# Designing a nanobody against ribonuclease VapC

Target, ribonuclease VapC from Thermoprotei: MTSYTEKVVIDTSYFVAYLNKRDRHHAEALKLSKVLENYHPYITDHILDELVTYFSYRVDRRHAASVAEAILKKIDEGGLDIVLADREILTQALTYLKKYDRDLSFTDCITLATMDQLATSHILTFDSDFDNVTLLKTRKRVVNIRWLY

Starting nanobody, numbered sequentially along the chain: QVQLVESGGGLVQAGGSLRLSCAASGRDISLGATGWFRQAQGKEREFVATIKLVDDTTYYTNSVKGRFTISRDDATNTVYLQMNSLKPEDTAIYYCAAELLPFSKGHIREASANYWGQGTQVTVSS

Here is the predicted structure of the unmutated complex.
């Protein structure tokens, strides 16, 4: 019997909070890791890029590589999926960039376009810039699972 | 870079006790799960115990339940394995292992570990 598991896109801020015990959201990120067990988690290649960059500057390049390798290992094991930004995702991300005149980065727009492709409204983020965003393709309001638990 | 350093191994008589320590060095980086594996001479490395960061949930292989206790001290970034009622069959090299990311269910698996210590020998004489 096949059960449906809701998809969630996880952004950079969650991983930073989880992996850095001094992050102001660390305790919350730990609690949310339990919640994530109820979801099918996704990242984008742009989120992986941001993580490597963040840890390269905040720790060192060897640690940043270790984080990336751990993510790739989890993907190989089926515990996390990655969506690579193709032309369709990039084009849709540009539509978000043009429509929302606010502090959404291009990586955030890639995340929204990826959520459209996955047909999910669920995100896990500590970034309030996703508050009050409506997905353009599905017309669903973005739901940050941070607030559901 | 995270390094795991084990200590506390040694020679002990059957029925005795030892406490192994696994200190994680590096910046203030959390590990999603930490645990112990062991490898007896001529055998495959096997799971011993896991502790999860999120809620301190513990897992043990059946042969050590009731005798071994895994615990952690967040302030020192150290995980302990208290080994009581030791038997000659507990003789092995004990390895600390850690999994970085949060998405694993159950105990840490050898294939999932992102960091390994170099091992510490435990020898239980009859």
């Amino acid at each position: 019997m096949t059960s449906y598991t809701e998809k969630v896109v996880i952004d950079t801020s969650y991983f930073v909070a989880y992996l850095n015990k001094r992050d102001r959201h660390h305790a919350e990120a730990l609690k949310l890791s339990k919640v994530l067990e109820n979801y099918h988690p996704y990242i984008t290649d742009h989120i992986l890029d941001e993580l490597v960059t963040y840890f390269s500057y905040r720790v060192d390049r060897r640690h940043a590589a270790s984080v990336a390798e751990a993510i790739l290992k989890k993907i190989d094991e089926g515990g996390l999926d990655i969506v690579l930004a193709d032309r369709e995702i990039l084009t849709q991300a540009l539509t978000y960039l043009k429509k929302y005149d606010r502090d959404l980065s291009f990586t955030d727009c890639i995340t929204l376009a990826t959520m459209d492709q996955l047909a999910t409204s669920h995100i896990l983020t500590f970034d309030s810039d996703f508050d009050n965003v409506t997905l353009l393709k599905t017309r669903k309001r973005v739901v940050n699972i941070r607030w559901l638990y | 870079q995270v390094q795991l350093v084990e200590s506390g191994g040694g020679l002990v008589q059957a029925g005795g006790s030892l406490r192994l320590s696994c200190a994680a060095s590096g910046r203030d980086i959390s590990l999603g799960a930490t645990g112990w594996f062991r490898q007896a001479q001529g055998k495959e490395r096997e799971f011993v115990a896991t502790i999860k960061l999120v809620d301190d949930t513990t897992y043990y292989t059946n042969s050590v339940k009731g005798r071994f206790t895994i615990s952690r001290d967040d302030a020192t970034n150290t995980v302990y394995l208290q080994m009581n009622s030791l038997k000659p069959e507990d003789t092995a090299i004990y390895y600390c292992a850690a999994e970085l990311l949060p998405f694993s269910k159950g105990h840490i698996r050898e294939a999932s570990a992102n960091y390994w210590g170099q091992g510490t020998q435990v020898t239980v004489s009859s």

All structures and binding outcomes here are computed predictions, not laboratory measurements.

1. Binder Ser112, in CDR3, hydrogen-bonds to target Glu77. Is the p.Ser112Glu variant worth pursuing? Not for binding, which is predicted to be about the same. Glu112 gives up the bond and brings a negative charge near Glu77. Both changes look unfavourable, so this contact probably matters little. The starting sequence remains the working design.

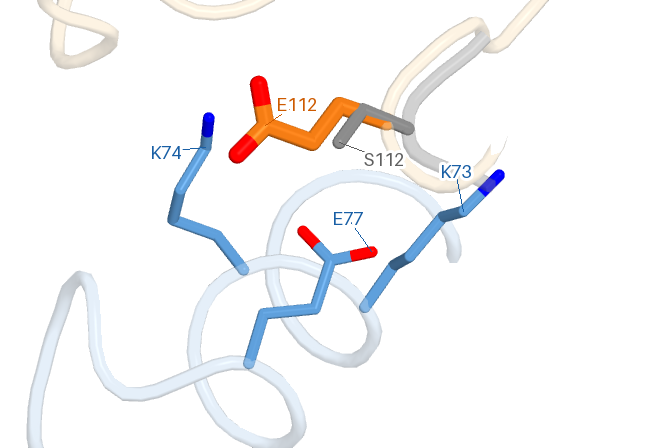
The p.Ser112Glu mutation, with the old side chain gray, the new one orange, and target Lys73, Lys74 and Glu77 blue. In every panel, a dashed line is a polar contact in that particular model; the text goes by what most predictions agree on, which may be fewer bonds.

2. Binder Asn114, in CDR3, rests against target Ala70. Is p.Asn114Trp favourable or unfavourable for binding? Strongly unfavourable, by prediction, and it is dropped. The variant cannot be placed reliably on the target, so its contacts are unknown. One possibility is that the bulky indole has no room against this helix.

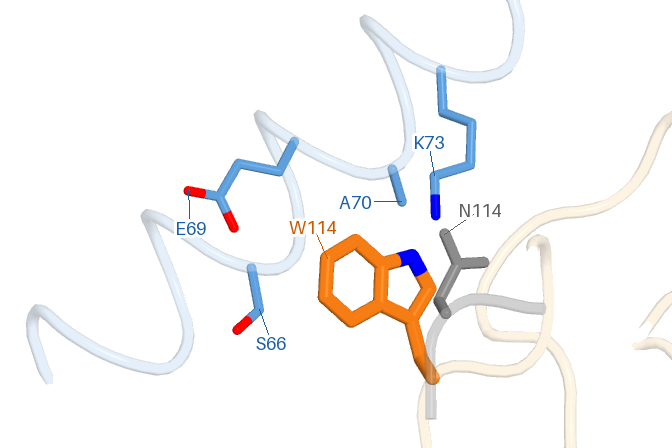
Position of p.Asn114Trp, with target Ser66, Glu69, Ala70 and Lys73.

3. Binder Ile29, in CDR1, lies against target His63. How would p.Ile29Glu change engagement with the target? Modelled engagement is essentially unchanged, and isoleucine stays. Glu29 also lies against His63, suggesting that this contact does not require a fully hydrophobic side chain.

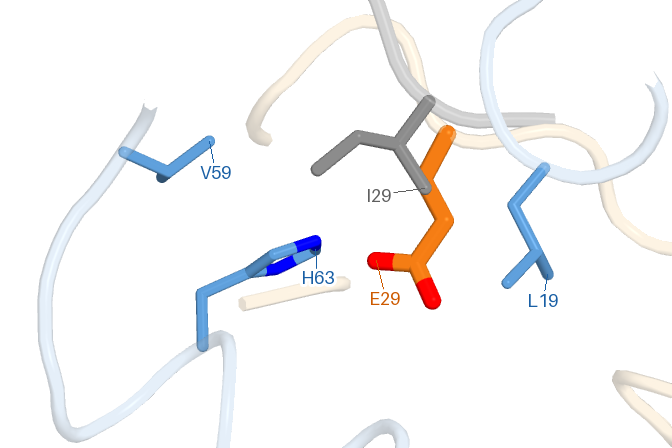
Close-up of p.Ile29Glu with target Leu19, Val59 and His63.

4. Binder Ser104, in CDR3, hydrogen-bonds to target Lys74. Does p.Ser104Arg represent an improvement in binding? Yes, a predicted improvement, and it enters the working design. Arg104 sits near the similarly charged Lys74, which cannot explain the gain. Nearby, binder Leu101 trades packing against target Ala70 and Lys74 for a backbone hydrogen bond to Lys74. Target Tyr18 now meets binder Leu101 and Phe103 instead of Pro102. The benefit may come from this resettling of the loop.

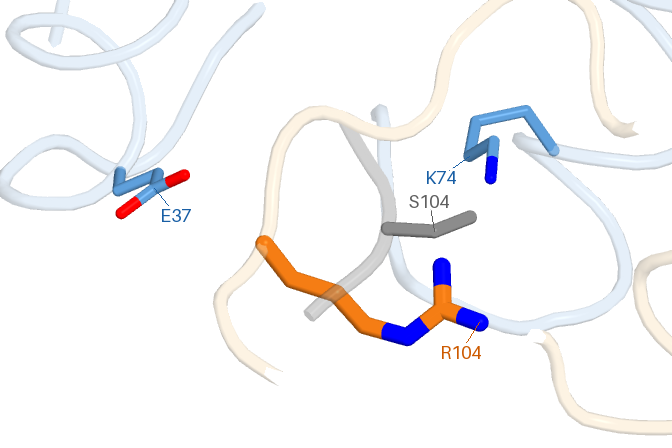
The p.Ser104Arg mutation beside target Glu37 and Lys74.

5. Binder Leu101, in CDR3, nestles among target Phe15, Tyr18, Leu19 and Ile71, its backbone bonded to Lys74. Is p.Leu101Phe worth pursuing? Yes, it is predicted to bind better, and it is carried forward. Phe101 keeps those contacts and reaches target Ala70. The larger ring probably fills this hydrophobic patch between helices more completely. That apparently outweighs binder Leu100 leaving target Leu19 and Ala70, and binder Asp28 losing its backbone bond with target Lys21.

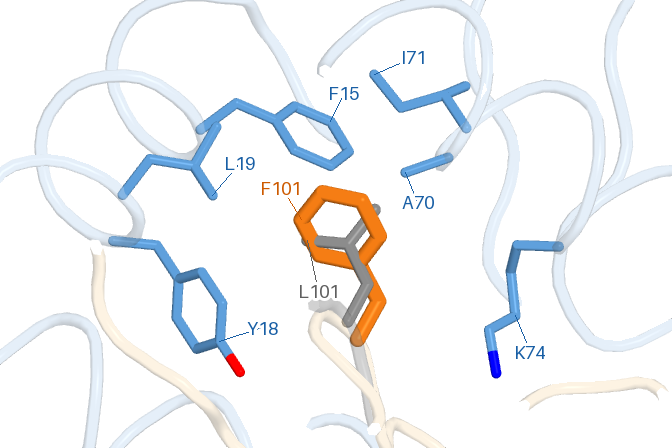
View of p.Leu101Phe among target Phe15, Tyr18, Leu19, Ala70, Ile71 and Lys74.

6. Binder Ile29 now leans on target Leu19. Is p.Ile29Leu favourable or unfavourable? Neither; it looks neutral in the prediction and is not kept. Leu29 touches target His63 as well as Leu19, but the two isomers probably offer much the same hydrophobic surface.

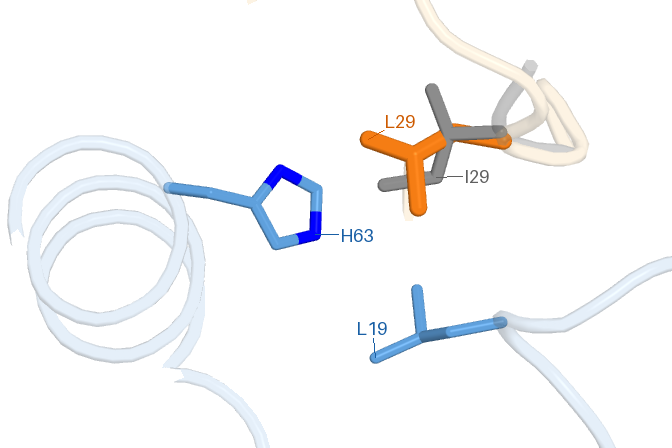
Close-up of p.Ile29Leu with target Leu19 and His63.

7. Binder Tyr115, at the end of CDR3, only grazes target Ser66. How would p.Tyr115Asn change engagement? Computed engagement stays level, so tyrosine remains. Asn115 has no lasting target contact, as suits a peripheral position. Elsewhere, binder Leu31 meets target Tyr18 and Leu19, and binder Thr57 bonds to target Lys34. These gains may be offset as binder Leu53 and Phe103 leave target Leu30 and Tyr18, respectively.

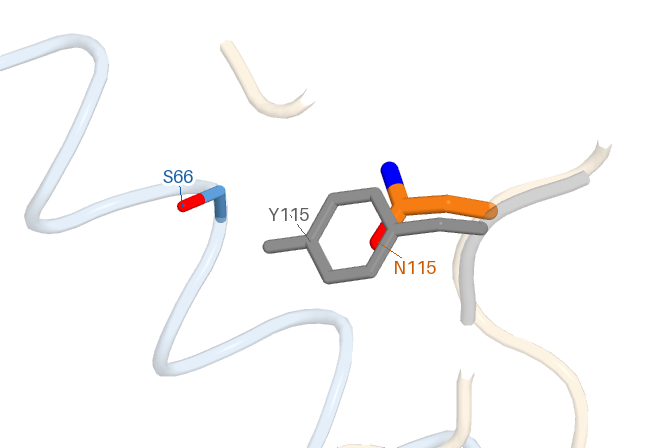
The p.Tyr115Asn mutation and target Ser66.

8. Binder Ser30, in CDR1, lightly brushes target Tyr18, Leu19, Lys21, His26 and Leu30. Does p.Ser30Tyr improve binding? No; predicted binding is neither better nor worse, and serine stays. Tyr30 presses against all these residues and forms a hydrogen bond between its backbone and that of Leu19. Binder Leu53 loses target Leu30, however, so the ring may partly replace existing packing.

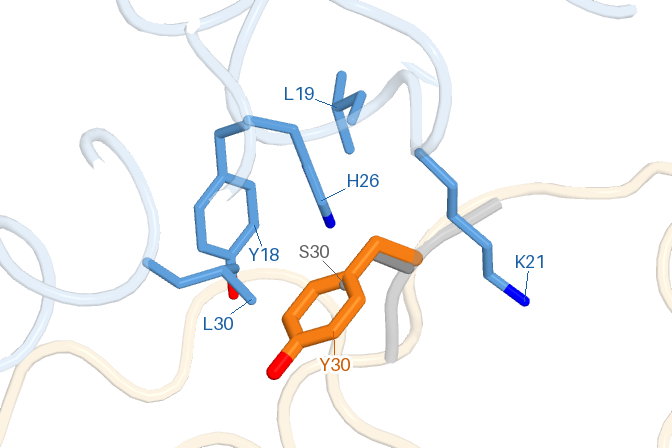
View of p.Ser30Tyr with target Tyr18, Leu19, Lys21, His26 and Leu30.

9. Binder Ile29 still contacts target Leu19. Is p.Ile29Val worth pursuing? Not for binding, which is computed to be unchanged, so the working design stands. The smaller Val29 reaches target Leu19 and His63. Together with glutamate and leucine, this suggests a tolerant position.

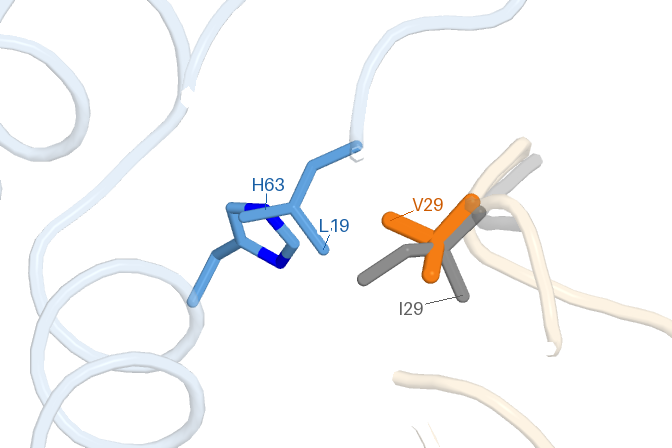
Close-up of p.Ile29Val with target Leu19 and His63.

10. Binder Arg27, in CDR1, forms a salt bridge with target Asp60 and lies along His63. Is p.Arg27Val favourable or unfavourable? Neither, by prediction, and arginine is retained. Val27 makes no persistent contact, and binder Leu53 leaves target Leu30. Compensation may come from elsewhere: binder Thr57 bonds to target Lys34, binder Leu100 meets target Leu19, and binder Arg104 bonds to the backbone of target Gly78.

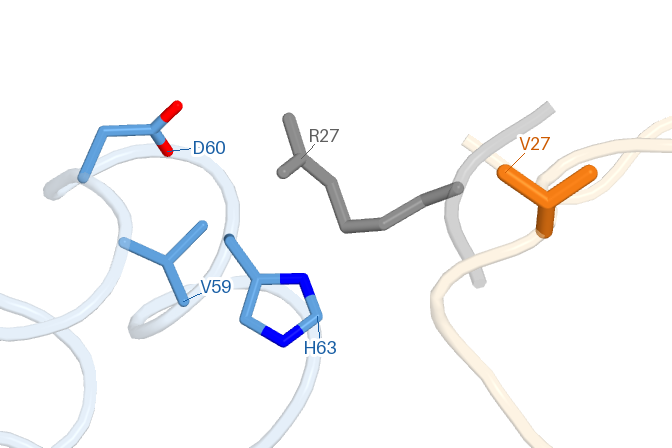
Position of p.Arg27Val, with target Val59, Asp60 and His63.

11. Binder Val54, in CDR2, sits against target Leu30 and Lys34. How would p.Val54Ser change engagement? It strengthens predicted engagement and joins the working design. Ser54 only skims target Leu30, Ser33 and Lys34, so no added contact explains the result. A small polar group may be easier to accommodate beside this partly charged helix than branched, hydrophobic valine.

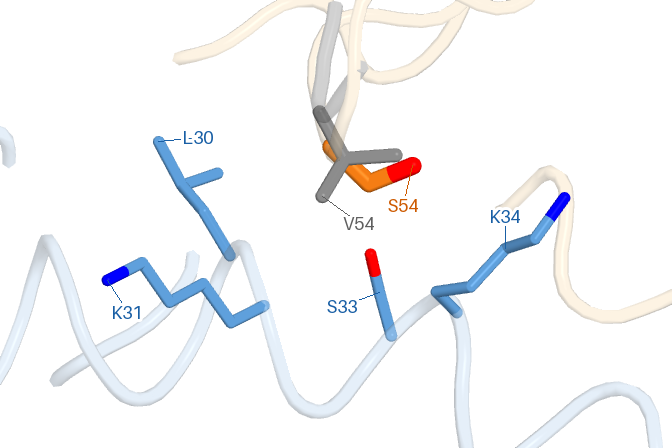
The p.Val54Ser mutation beside target Leu30, Lys31, Ser33 and Lys34.

12. Binder Arg104 remains near the positive charge of target Lys74. Does the reversion p.Arg104Ser improve binding? No; modelled binding is about the same, and arginine stays. Ser104 removes the like-charge pairing and makes only glancing contact with target Glu37 and Gly79. Arginine's earlier advantage seems to depend on context, perhaps fading once binder Phe101 and Ser54 are present.

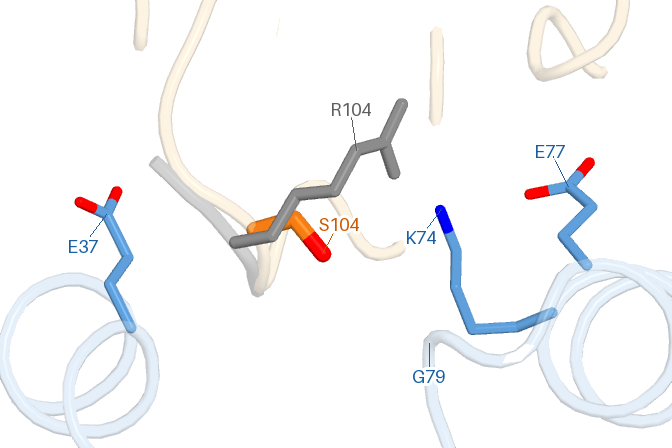
View of p.Arg104Ser with target Glu37, Lys74, Glu77 and Gly79.

13. Binder Ile29 now rests on target His63. In CDR3, binder Glu99 forms a salt bridge with target Lys74 while lying near Glu77, and binder Ala113 grazes target Lys73. Is p.Ile29Leu + p.Glu99Gln + p.Ala113Asp worth pursuing? No, it is predicted to bind far worse and is discarded. No dependable bound structure emerges. Since p.Ile29Leu alone is neutral in an earlier background, suspicion falls on removing the salt bridge or introducing aspartate, but their effects cannot be separated.

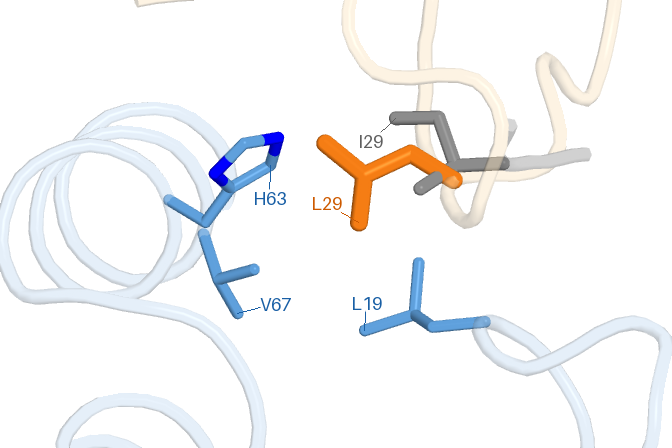
Close-up of p.Ile29Leu with target Leu19, His63 and Val67.

14. Binder Thr57, in CDR2, brushes target Lys34, the backbone of binder Leu100 hydrogen-bonds to target Tyr18, and binder Arg104 lies near target Lys74. Is p.Thr57Ser + p.Leu100Ile + p.Arg104Tyr favourable or unfavourable? Favourable, by prediction, and all three are adopted. Ser57 and Ile100 preserve the old contacts, while uncharged Tyr104 lightly touches target Glu37 and Lys74. New hydrogen bonds join binder Ser30 to the backbone of target Tyr18, and binder Lys105 to target Asn38. Loop adjustment may contribute, but no single mutation can be credited, and removing the charge with serine alone is neutral.

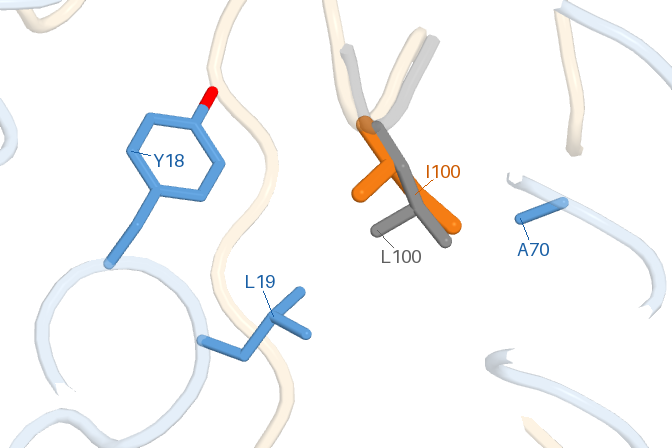
The p.Leu100Ile mutation with target Tyr18, Leu19 and Ala70.

15. Binder Ser54 now sits against target Lys34. How would p.Ser54Glu change engagement? It weakens predicted engagement, so serine stays. Glu54 keeps that packing and hydrogen-bonds to target Ser33 and the Lys34 backbone. However, it approaches the negative target Glu37, and binder Asp55 loses its packing against Lys34. Repulsion and crowding plausibly cost more than the new bonds return.

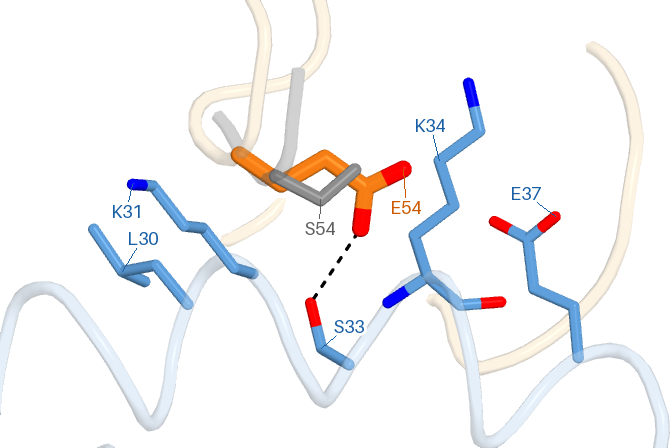
View of p.Ser54Glu with target Leu30, Lys31, Ser33, Lys34 and Glu37.

16. Binder Leu53, in CDR2, contacts target Leu30. Does p.Leu53Ala represent an improvement? No; computed binding is neither better nor worse, and leucine remains. Ala53 still reaches Leu30, suggesting that the longer side chain adds little. Binder Ser30 gains a backbone bond with target Leu19, while binder Asp28 loses a salt bridge with target Lys21.

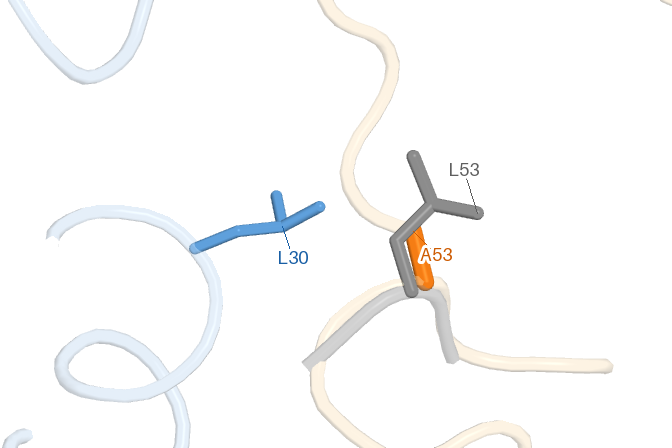
Close-up of p.Leu53Ala with target Leu30.

The best design overall is variant 14: QVQLVESGGGLVQAGGSLRLSCAASGRDISLGATGWFRQAQGKEREFVATIKLSDDSTYYTNSVKGRFTISRDDATNTVYLQMNSLKPEDTAIYYCAAEIFPFYKGHIREASANYWGQGTQVTVSS

Relative to the start it carries p.Val54Ser + p.Thr57Ser + p.Leu100Ile + p.Leu101Phe + p.Ser104Tyr. It is predicted to bind far better, with a confidently modelled interface.

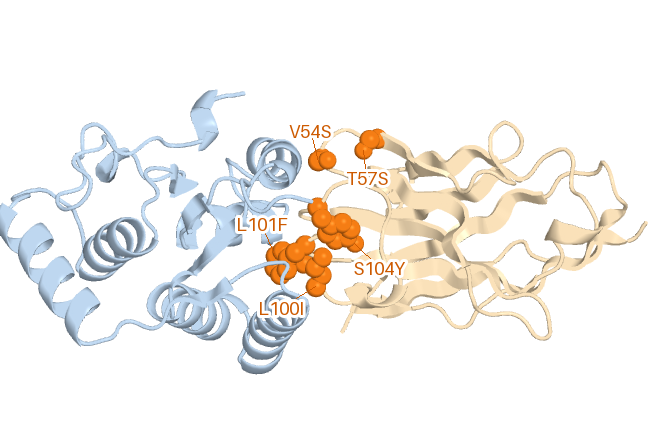
The final complex, with the target pale blue, the binder pale orange, and side chains that differ from the start as orange spheres.

The predictions favour a binder whose CDR3 fills the hydrophobic patch formed by target Phe15, Tyr18, Leu19, Ala70 and Ile71. Phenylalanine suits binder position 101 better than leucine, while binder Phe103 covers neighbouring target Tyr18, Ser33 and Leu36. Backbone hydrogen bonds tie binder positions 100 and 101 to target Tyr18 and Lys74.

Complementary charges surround this core in the model. Giving the binder residue first, Arg27 pairs with Asp60, Asp28 with Lys21 and Arg22, Lys52 with Glu37, Asp55 with Lys34, and Glu99 with Lys74, although Arg27 appears dispensable. Binder position 54 does best with small, neutral serine. The preference at 104 depends on context, with tyrosine supported only alongside Ser57 and Ile100. Binder positions 29, 30, 53, 112 and 115 accept the single mutations tried without predicted gain.

The predictions argue against tryptophan at binder position 114, glutamate at 54 near target Glu37, and the combination of Leu29, Gln99 and Asp113 in the binder.